A nanobody against adenosylcobinamide kinase

The starting design is a 112-residue nanobody that rests mainly against helices of adenosylcobinamide kinase from Peribacillus deserti. All structures and binding effects here come from computed models of the complex, not from measurement.

Target: MDLQLIIGGAYSGKRKYVRDRYLNYHLISAYNHDSIDEALSINKPVVVLEGFEQWIQEELSRKGSKEIRDLFAGYLHELLKMEREENIQVYLLMLEIGRGIVPVEERDRKWRDITGWVQQDAQNLCESVYYSWHGLVKKMK

Starting nanobody: EVQLVESGGGLVQAGGSLRLSCVASGITLDNSANAWYRQPPGNERDWVATILRSTTTYADSVKGRFTVSRDNAKNTLYLQMNSLEPEDTATYYCWDHNRNIWGQGTLVTVSS

Co-folded model of the target and the binder:
Amino acid sequence: MDLQLIIGGAYSGKRKYVRDRYLNYHLISAYNHDSIDEALSINKPVVVLEGFEQWIQEELSRKGSKEIRDLFAGYLHELLKMEREENIQVYLLMLEIGRGIVPVEERDRKWRDITGWVQQDAQNLCESVYYSWHGLVKKMK
Amino acid sequence: EVQLVESGGGLVQAGGSLRLSCVASGITLDNSANAWYRQPPGNERDWVATILRSTTTYADSVKGRFTVSRDNAKNTLYLQMNSLEPEDTATYYCWDHNRNIWGQGTLVTVSS
């Protein structure tokens, strides 16, 4: 059991991957206005977190980039610890942030940079990383 | 009601130490990220340190000199400040992520 990371575009099938493998799982979703803090108190065998880019966006107005990165690195570390200590399987579903022209607005650049850094930190921490597209999931490491 | 109350600020000579406390009431700190911020005179509020369960992180300017900790039994957040410098002069605030609430602040003045 290790922290599982699934990266992919919107509607690429990330949640379907978990749904097909588990009869029951607990979803914590920024898209449902759930707080990421809820993840650290869940007593369920399978927990799924999604919407990291939205949780990051919510911090932009109050925090600097390093502070936000460190906060989310802390969440990732505590989720891994919880998984190992409490026998809980955790899935992280992360939106692949698009490539292309560097955003002109400082806020959008800050958001893109921090989201990329958090995804890189998650990839380095996780033993298993998957990429999802068109409903198909490929193990990347 | 829900509140955070800081204490322990004061005047200290450069090189000295202080320990700040933040007592929470109406909420439990255990389930949240908690942080210390400081506002130097005439400047914006700056992040100092964050604690999330066992994970602690620090601004570069205080790393190695300051230690954040939390006593869940006392529902209290602490900031141990060592090797204080005049640049550390500020009003220090504690903050709770889950409720997004701030304390009233405690003033630390570091004299040269």
């Amino acid at each position: 059991m290790d922290l599982q990371l699934i990266i992919g575009g919107a509607y690429s099938g990330k949640r379907k991957y978990v749904r097909d493998r588990y009869l029951n799982y607990h979803l914590i979703s920024a898209y449902n206005h759930d707080s990421i803090d809820e993840a650290l108190s869940i007593n369920k065998p399978v927990v799924v977190l999604e919407g990291f880019e939205q949780w990051i966006q919510e911090e932009l107005s109050r925090k600097g980039s390093k502070e936000i990165r460190d906060l989310f690195a802390g969440y990732l570390h505590e989720l891994l610890k919880m998984e190992r200590e409490e026998n809980i399987q955790v899935y992280l579903l992360m939106l692949e942030i698009g490539r292309g022209i560097v955003p002109v607005e400082e806020r959008d650049r800050k958001w893109r940079d921090i989201t990329g850094w958090v995804q890189q930190d998650a990839q380095n921490l996780c033993e298993s990383v998957y990429y999802s597209w068109h409903g198909l999931v490929k193990k990347m490491k | 009601e829900v509140q955070l109350v800081e204490s322990g600020g004061g005047l200290v000579q450069a090189g000295g130490s202080l320990r700040l406390s933040c007592v929470a009431s109406g909420i439990t700190l255990d389930n949240s990220a908690n942080a210390w911020y400081r506002q130097p005179p005439g400047n914006e509020r700056d992040w100092v340190a964050t604690i999330l369960r066992s994970t602690t992180t620090y601004a570069d300017s205080v790393k190695g000199r300051f230690t954040v900790s939390r006593d869940n039994a006392k529902n209290t957040l602490y900031l141990q400040m060592n090797s204080l410098e005049p640049e550390d002069t500020a009003t220090y605030y504690c903050w709770d992520h889950n409720r997004n609430i701030w304390g009233q602040g405690t003033l630390v003045t570091v004299s040269s």

Residues are numbered sequentially along each chain, not by an antibody scheme. In CDR2, L52 lies against the target's L40, G74, Y75 and E78, while R53, S54 and T55 gather around E78. In CDR3, H97 hydrogen-bonds to the target's D37 and E59, and W95 leans on its K63. Framework residues Y37 and W47 meet the target's E67. Each mutant is compared with the reference, the best design so far, and its substitutions are kept only if it becomes the new reference.

1. What is the expected affinity change for S54G with T55D, both in CDR2? A large decrease. Both original hydroxyls hydrogen-bond to the target's E78, and S54 also reaches its K81, but the mutant has no reliable pose. Glycine removes a hydroxyl and aspartate brings negative charge toward a glutamate, so either could be responsible.

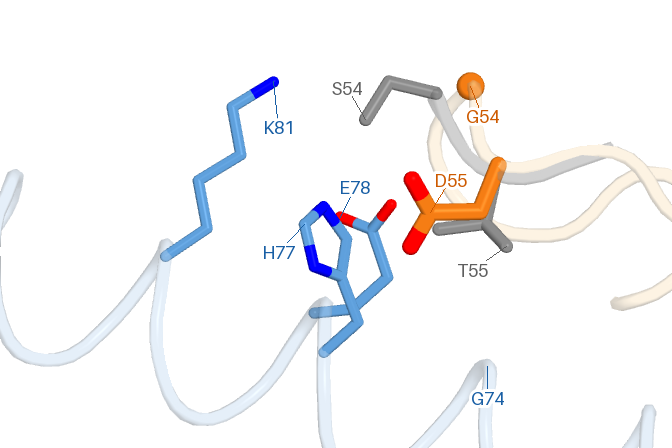
T55D and S54G laid onto the earlier pose near target G74, H77, E78 and K81, with old side chains gray, new ones orange and target residues blue. In every panel, a dashed line is a polar contact in that particular model; the text goes by what most predictions agree on, which may be fewer bonds.

2. Does R53F in CDR2 with H97R in CDR3 compromise predicted recognition of the target? Yes, severely. R53 hydrogen-bonds to the backbone of target L40, and H97 to target D37 and E59. The mutant cannot be placed with confidence. Phenylalanine has no side-chain donor, and arginine may be too long for the histidine's site.

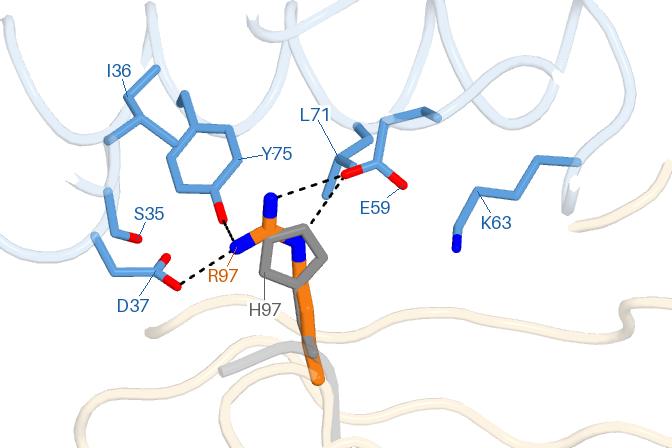
H97R with target residues including D37, E59 and Y75.

3. What is the net effect on modelled binding of N100K in CDR3? Essentially none. Asparagine grazes the target's R62, lysine grazes its E59 instead, and the binder's W95 loses touch with target K63. Position 100 appears peripheral.

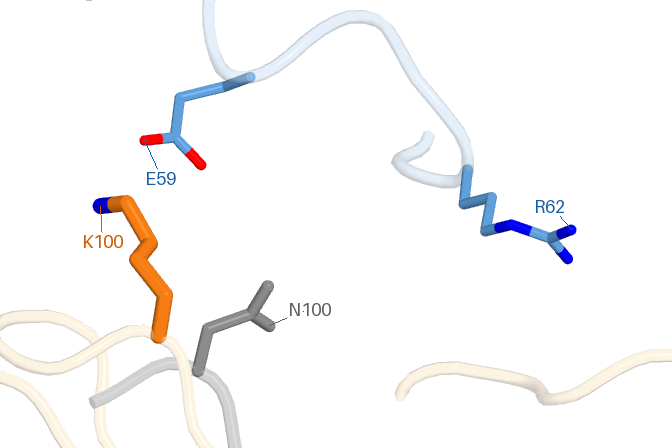
N100K with target E59 and R62.

4. Is T57V in CDR2 expected to enhance or reduce affinity? To enhance it, and this mutant becomes the reference. Valine swaps a hydroxyl for a methyl and still rests on the target's D70. The gains lie elsewhere: the backbone of binder A33 bonds to target D37, and R53 gains contact with target M82 and a salt bridge to E86. The nanobody may settle differently, though the local contact does not explain why.

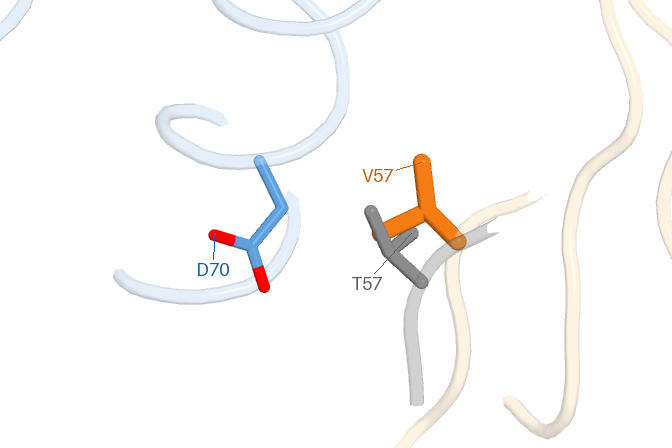
T57V with target D70.

5. How do A33V in CDR1 and S54T in CDR2 affect predicted binding? They improve it, and both are carried forward. Valine trades alanine's backbone bond to target D37 for packing against D37 and Y75, while threonine keeps serine's bonds to target E78 and K81. Binder R53 adds a backbone bond to E78, and S32 loses its bond to D37. Better filling near Y75 is plausible, but neither substitution is tested alone.

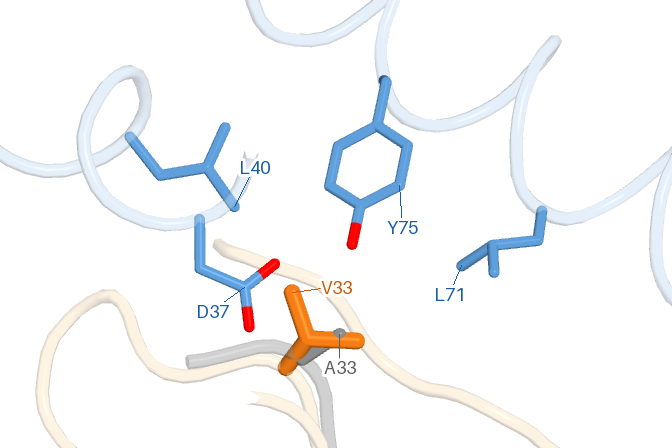
A33V with target D37, L40, L71 and Y75.

6. What affinity change should we expect from T54M in CDR2 with H97Q in CDR3? A steep fall. In the reference, T54 bonds to target E78 and K81, and H97 to target D37, E59 and Y75. No trustworthy pose emerges for the mutant. Methionine lacks the hydroxyl, and glutamine, although polar, may not reproduce the ring's bonding geometry.

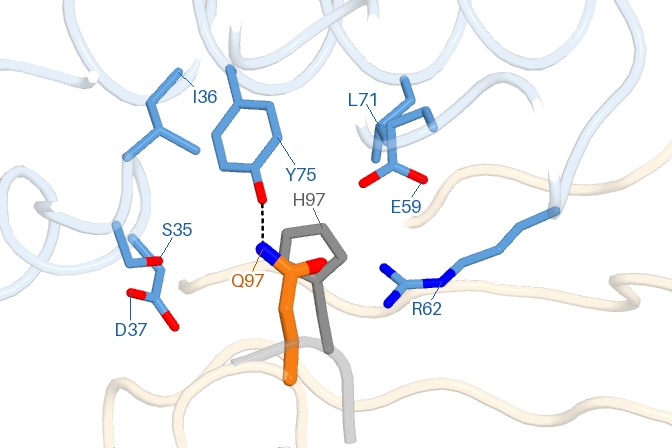
H97Q with target residues including D37, E59 and Y75.

7. Do T55S in CDR2 and N100I in CDR3 compromise recognition in the model? Yes, badly. Serine keeps the hydrogen bonds to target E78 but loses threonine's packing there, and isoleucine gives up a bond to target R62. Binder V33 and H97 also lose target Y75, and N98 loses target S35. The loosening is widespread and cannot be assigned to either substitution.

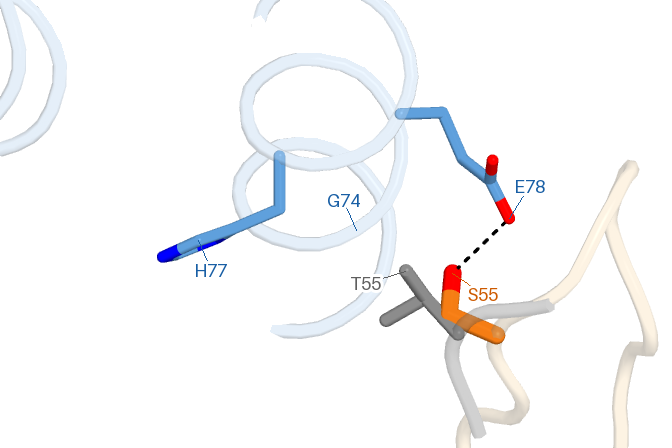
T55S with target G74, H77 and E78.

8. What is the net predicted effect of L52Y in CDR2 with N98S in CDR3? A large loss of binding. L52 fits among target L40, G74, Y75 and E78, while N98 bonds to target S35 and D37. The mutant finds no convincing placement. Tyrosine may overfill the leucine's space, and serine may fall short of asparagine's partners.

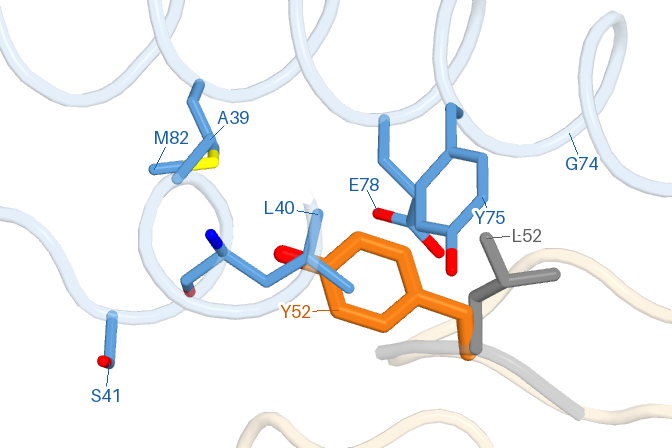
L52Y laid onto the earlier pose, with target residues including L40, G74, Y75 and E78.

9. Should T50F in CDR2 with H97L in CDR3 raise or lower affinity? It is expected to lower it sharply. Threonine only brushes target L71, whereas phenylalanine presses on K63, E67 and L71. Leucine still touches target D37 but forfeits histidine's bonds to D37, E59 and Y75, and binder V33, L52 and R53 also shed contacts. The added packing apparently cannot offset these losses.

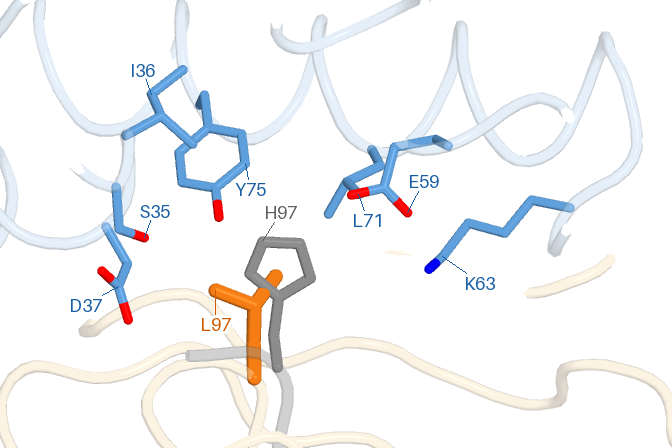
H97L with target residues including D37, E59 and Y75.

10. And what of L52F with R53L, both in CDR2? Predicted binding is greatly impaired, with no dependable pose. Leucine at 53 cannot make arginine's salt bridges to target E78 and E86, and an aromatic ring at 52 may crowd the target helix around G74 and Y75.

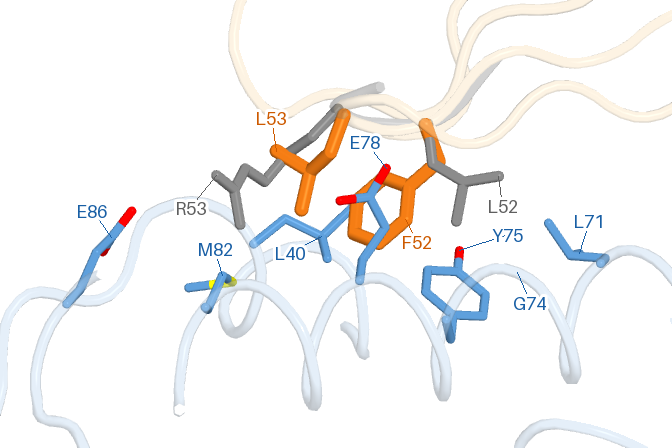
R53L and L52F laid onto the earlier pose, with target residues including L40, Y75, E78 and E86.

11. What is the expected affinity change for N31V in CDR1 with W95D in CDR3? None to speak of. N31 skims target L40 and S41, and W95 lies against target R62 and K63. Neither replacement holds a lasting contact, while binder N98 gains a bond to target D37. Even the large tryptophan seems dispensable here.

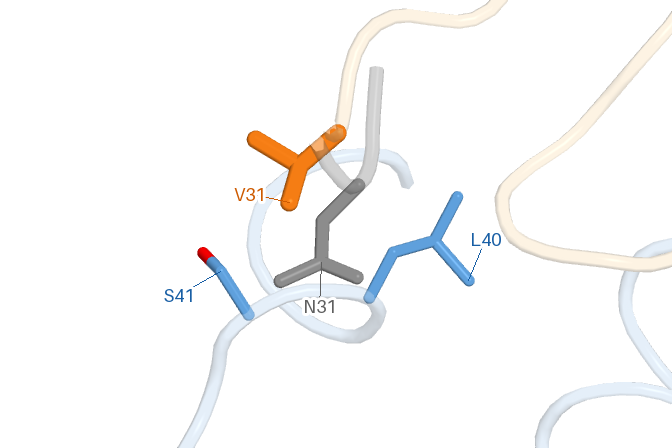
N31V with target L40 and S41.

12. Do D30K in CDR1 and L52I in CDR2 compromise predicted recognition? No, it improves, and this mutant becomes the reference. Isoleucine keeps target L40, G74 and Y75 and exchanges E78 for the nonpolar L71. Binder R53 bonds to the backbone of L40 again, though it and T55 each give up a contact with E78. Position 30 has no steady contact either way. That suggests a better hydrophobic fit at 52, but the charge reversal at 30 could also contribute.

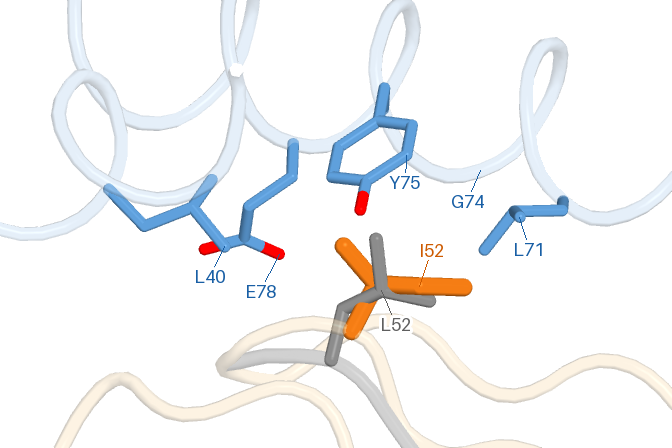
L52I with target L40, L71, G74, Y75 and E78.

13. What is the net effect on computed binding of V33A in CDR1 with T50G in CDR2? A heavy loss. Alanine still touches target Y75 but replaces packing on D37 with a backbone bond, and glycine loses a faint contact with target L71. Binder S32 and I52 gain contacts, while N31, W47 and R53 lose some. Shrinking both side chains may leave the interface underfilled, and glycine may also loosen CDR2.

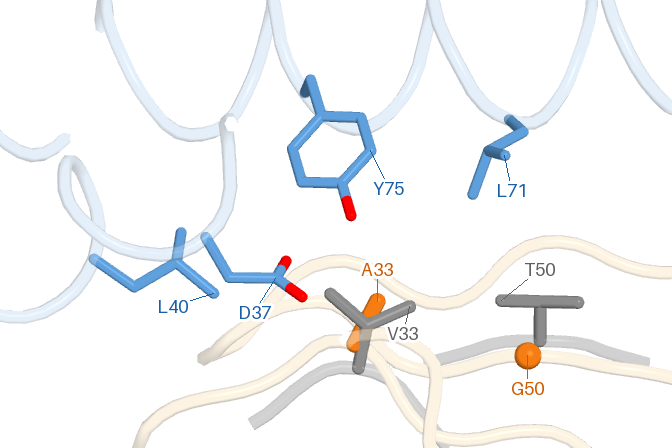
V33A and T50G with target D37, L40, L71 and Y75.

14. Is W95Y in CDR3 expected to enhance or reduce affinity? Neither. Tryptophan lies against target R62 and K63, whereas tyrosine only just reaches R62. Binder H97 and N98 lose their bonds to target Y75 and S35, respectively, at no evident cost. Again, this loop contact seems optional.

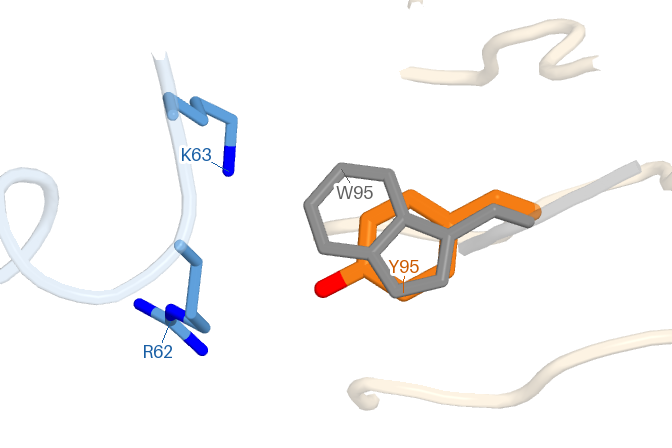
W95Y with target R62 and K63.

15. What does T55I in CDR2 do to predicted binding? Very little. Isoleucine loses the hydroxyl's bonds to target E78 and K81, but keeps the backbone bond to E78 and lies against G74, H77 and E78. Packing seems able to stand in for the hydroxyl.

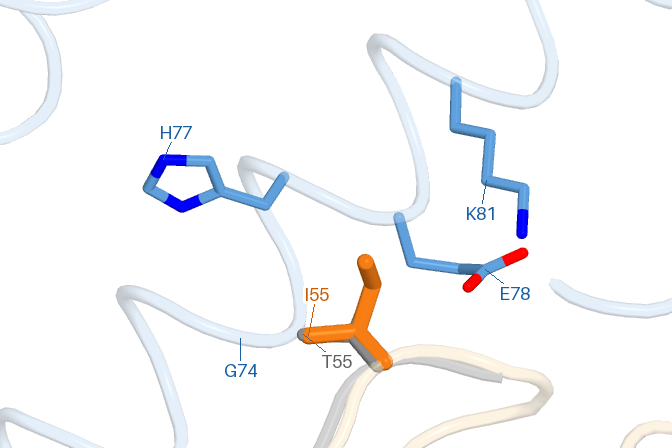
T55I with target G74, H77, E78 and K81.

16. What affinity change is expected for N100D in CDR3? Hardly any. A glancing contact with target R62 becomes a salt bridge, while binder W95 loses R62, T55 shifts from target G74 to E78, and D60 gains contact with target K66. A salt bridge at the rim may barely repay the water it displaces.

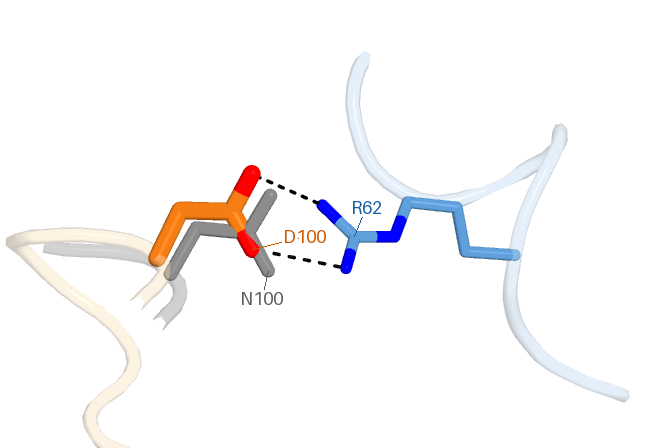
N100D with target R62.

17. Do I52V and Y58L, both in CDR2, compromise modelled recognition? No, it is about the same. Valine keeps target L40, G74 and Y75 but no longer reaches L71, and position 58 skims target D70 as before. Binder T55 and W95 lose contact with target G74 and R62, respectively. A smaller branched residue appears adequate at 52, so reaching L71 is probably not essential.

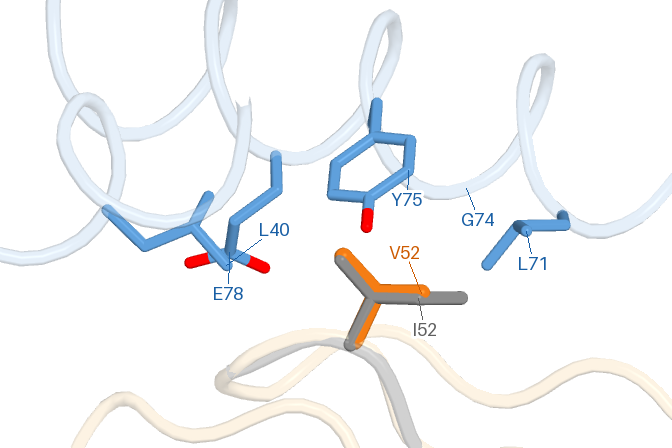
I52V with target L40, L71, G74, Y75 and E78.

18. What is the net predicted effect of I52F with T55A, both in CDR2? A large loss of binding, with no credible pose. Phenylalanine may be too bulky for isoleucine's place among target L40, L71, G74 and Y75. Alanine offers neither threonine's side-chain bonds to target E78 and K81 nor much surface in their stead.

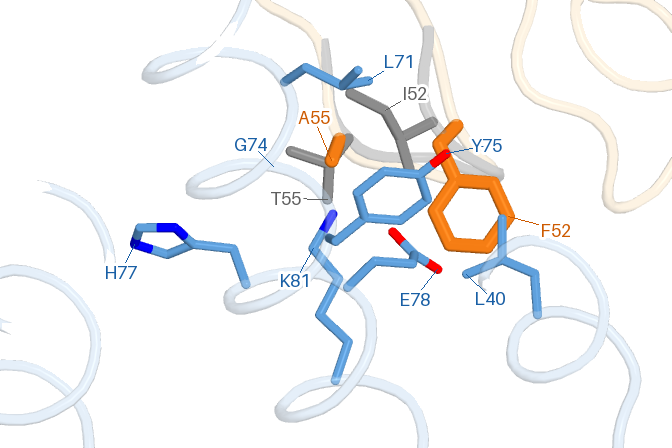
I52F and T55A laid onto the earlier pose, with target residues including L40, G74, Y75, E78 and K81.

The best design overall is mutant 12, carrying D30K, A33V, L52I, S54T and T57V. Its interface is confidently modelled, and it is predicted to bind far better than the start.

Final nanobody: EVQLVESGGGLVQAGGSLRLSCVASGITLKNSVNAWYRQPPGNERDWVATIIRTTTVYADSVKGRFTVSRDNAKNTLYLQMNSLEPEDTATYYCWDHNRNIWGQGTLVTVSS

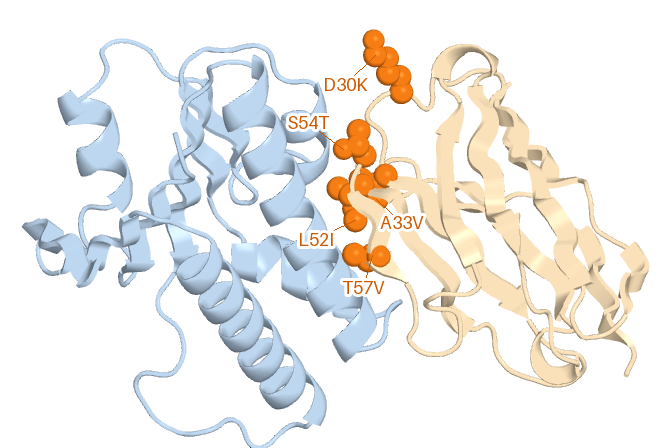
The final complex, with the target pale blue, the binder pale orange and side chains that differ from the start as orange spheres.

So what does this target want? The predictions favor a branched aliphatic residue at binder position 52, against the target's L40, G74 and Y75, with valine nearby at 33 and valine at 57 over target D70. Around that patch they favor polar partners for the target's acidic residues: R53 for E78 and E86, a small hydroxyl side chain at 54 for E78 and K81, H97 for D37 and E59, and N98 for S35 and D37. Position 55 accepts threonine or isoleucine, both branched close to the backbone. Framework Y37 and W47, never varied, cover target E67, and extra contact with the target's R62 loop brings no predicted gain.

The predictions argue against aromatic residues at 52, replacing R53 or H97, shrinking 33 and 50 together, and serine, alanine or aspartate at 55. Each of these warnings comes from paired substitutions, so the blame on any single residue remains an inference.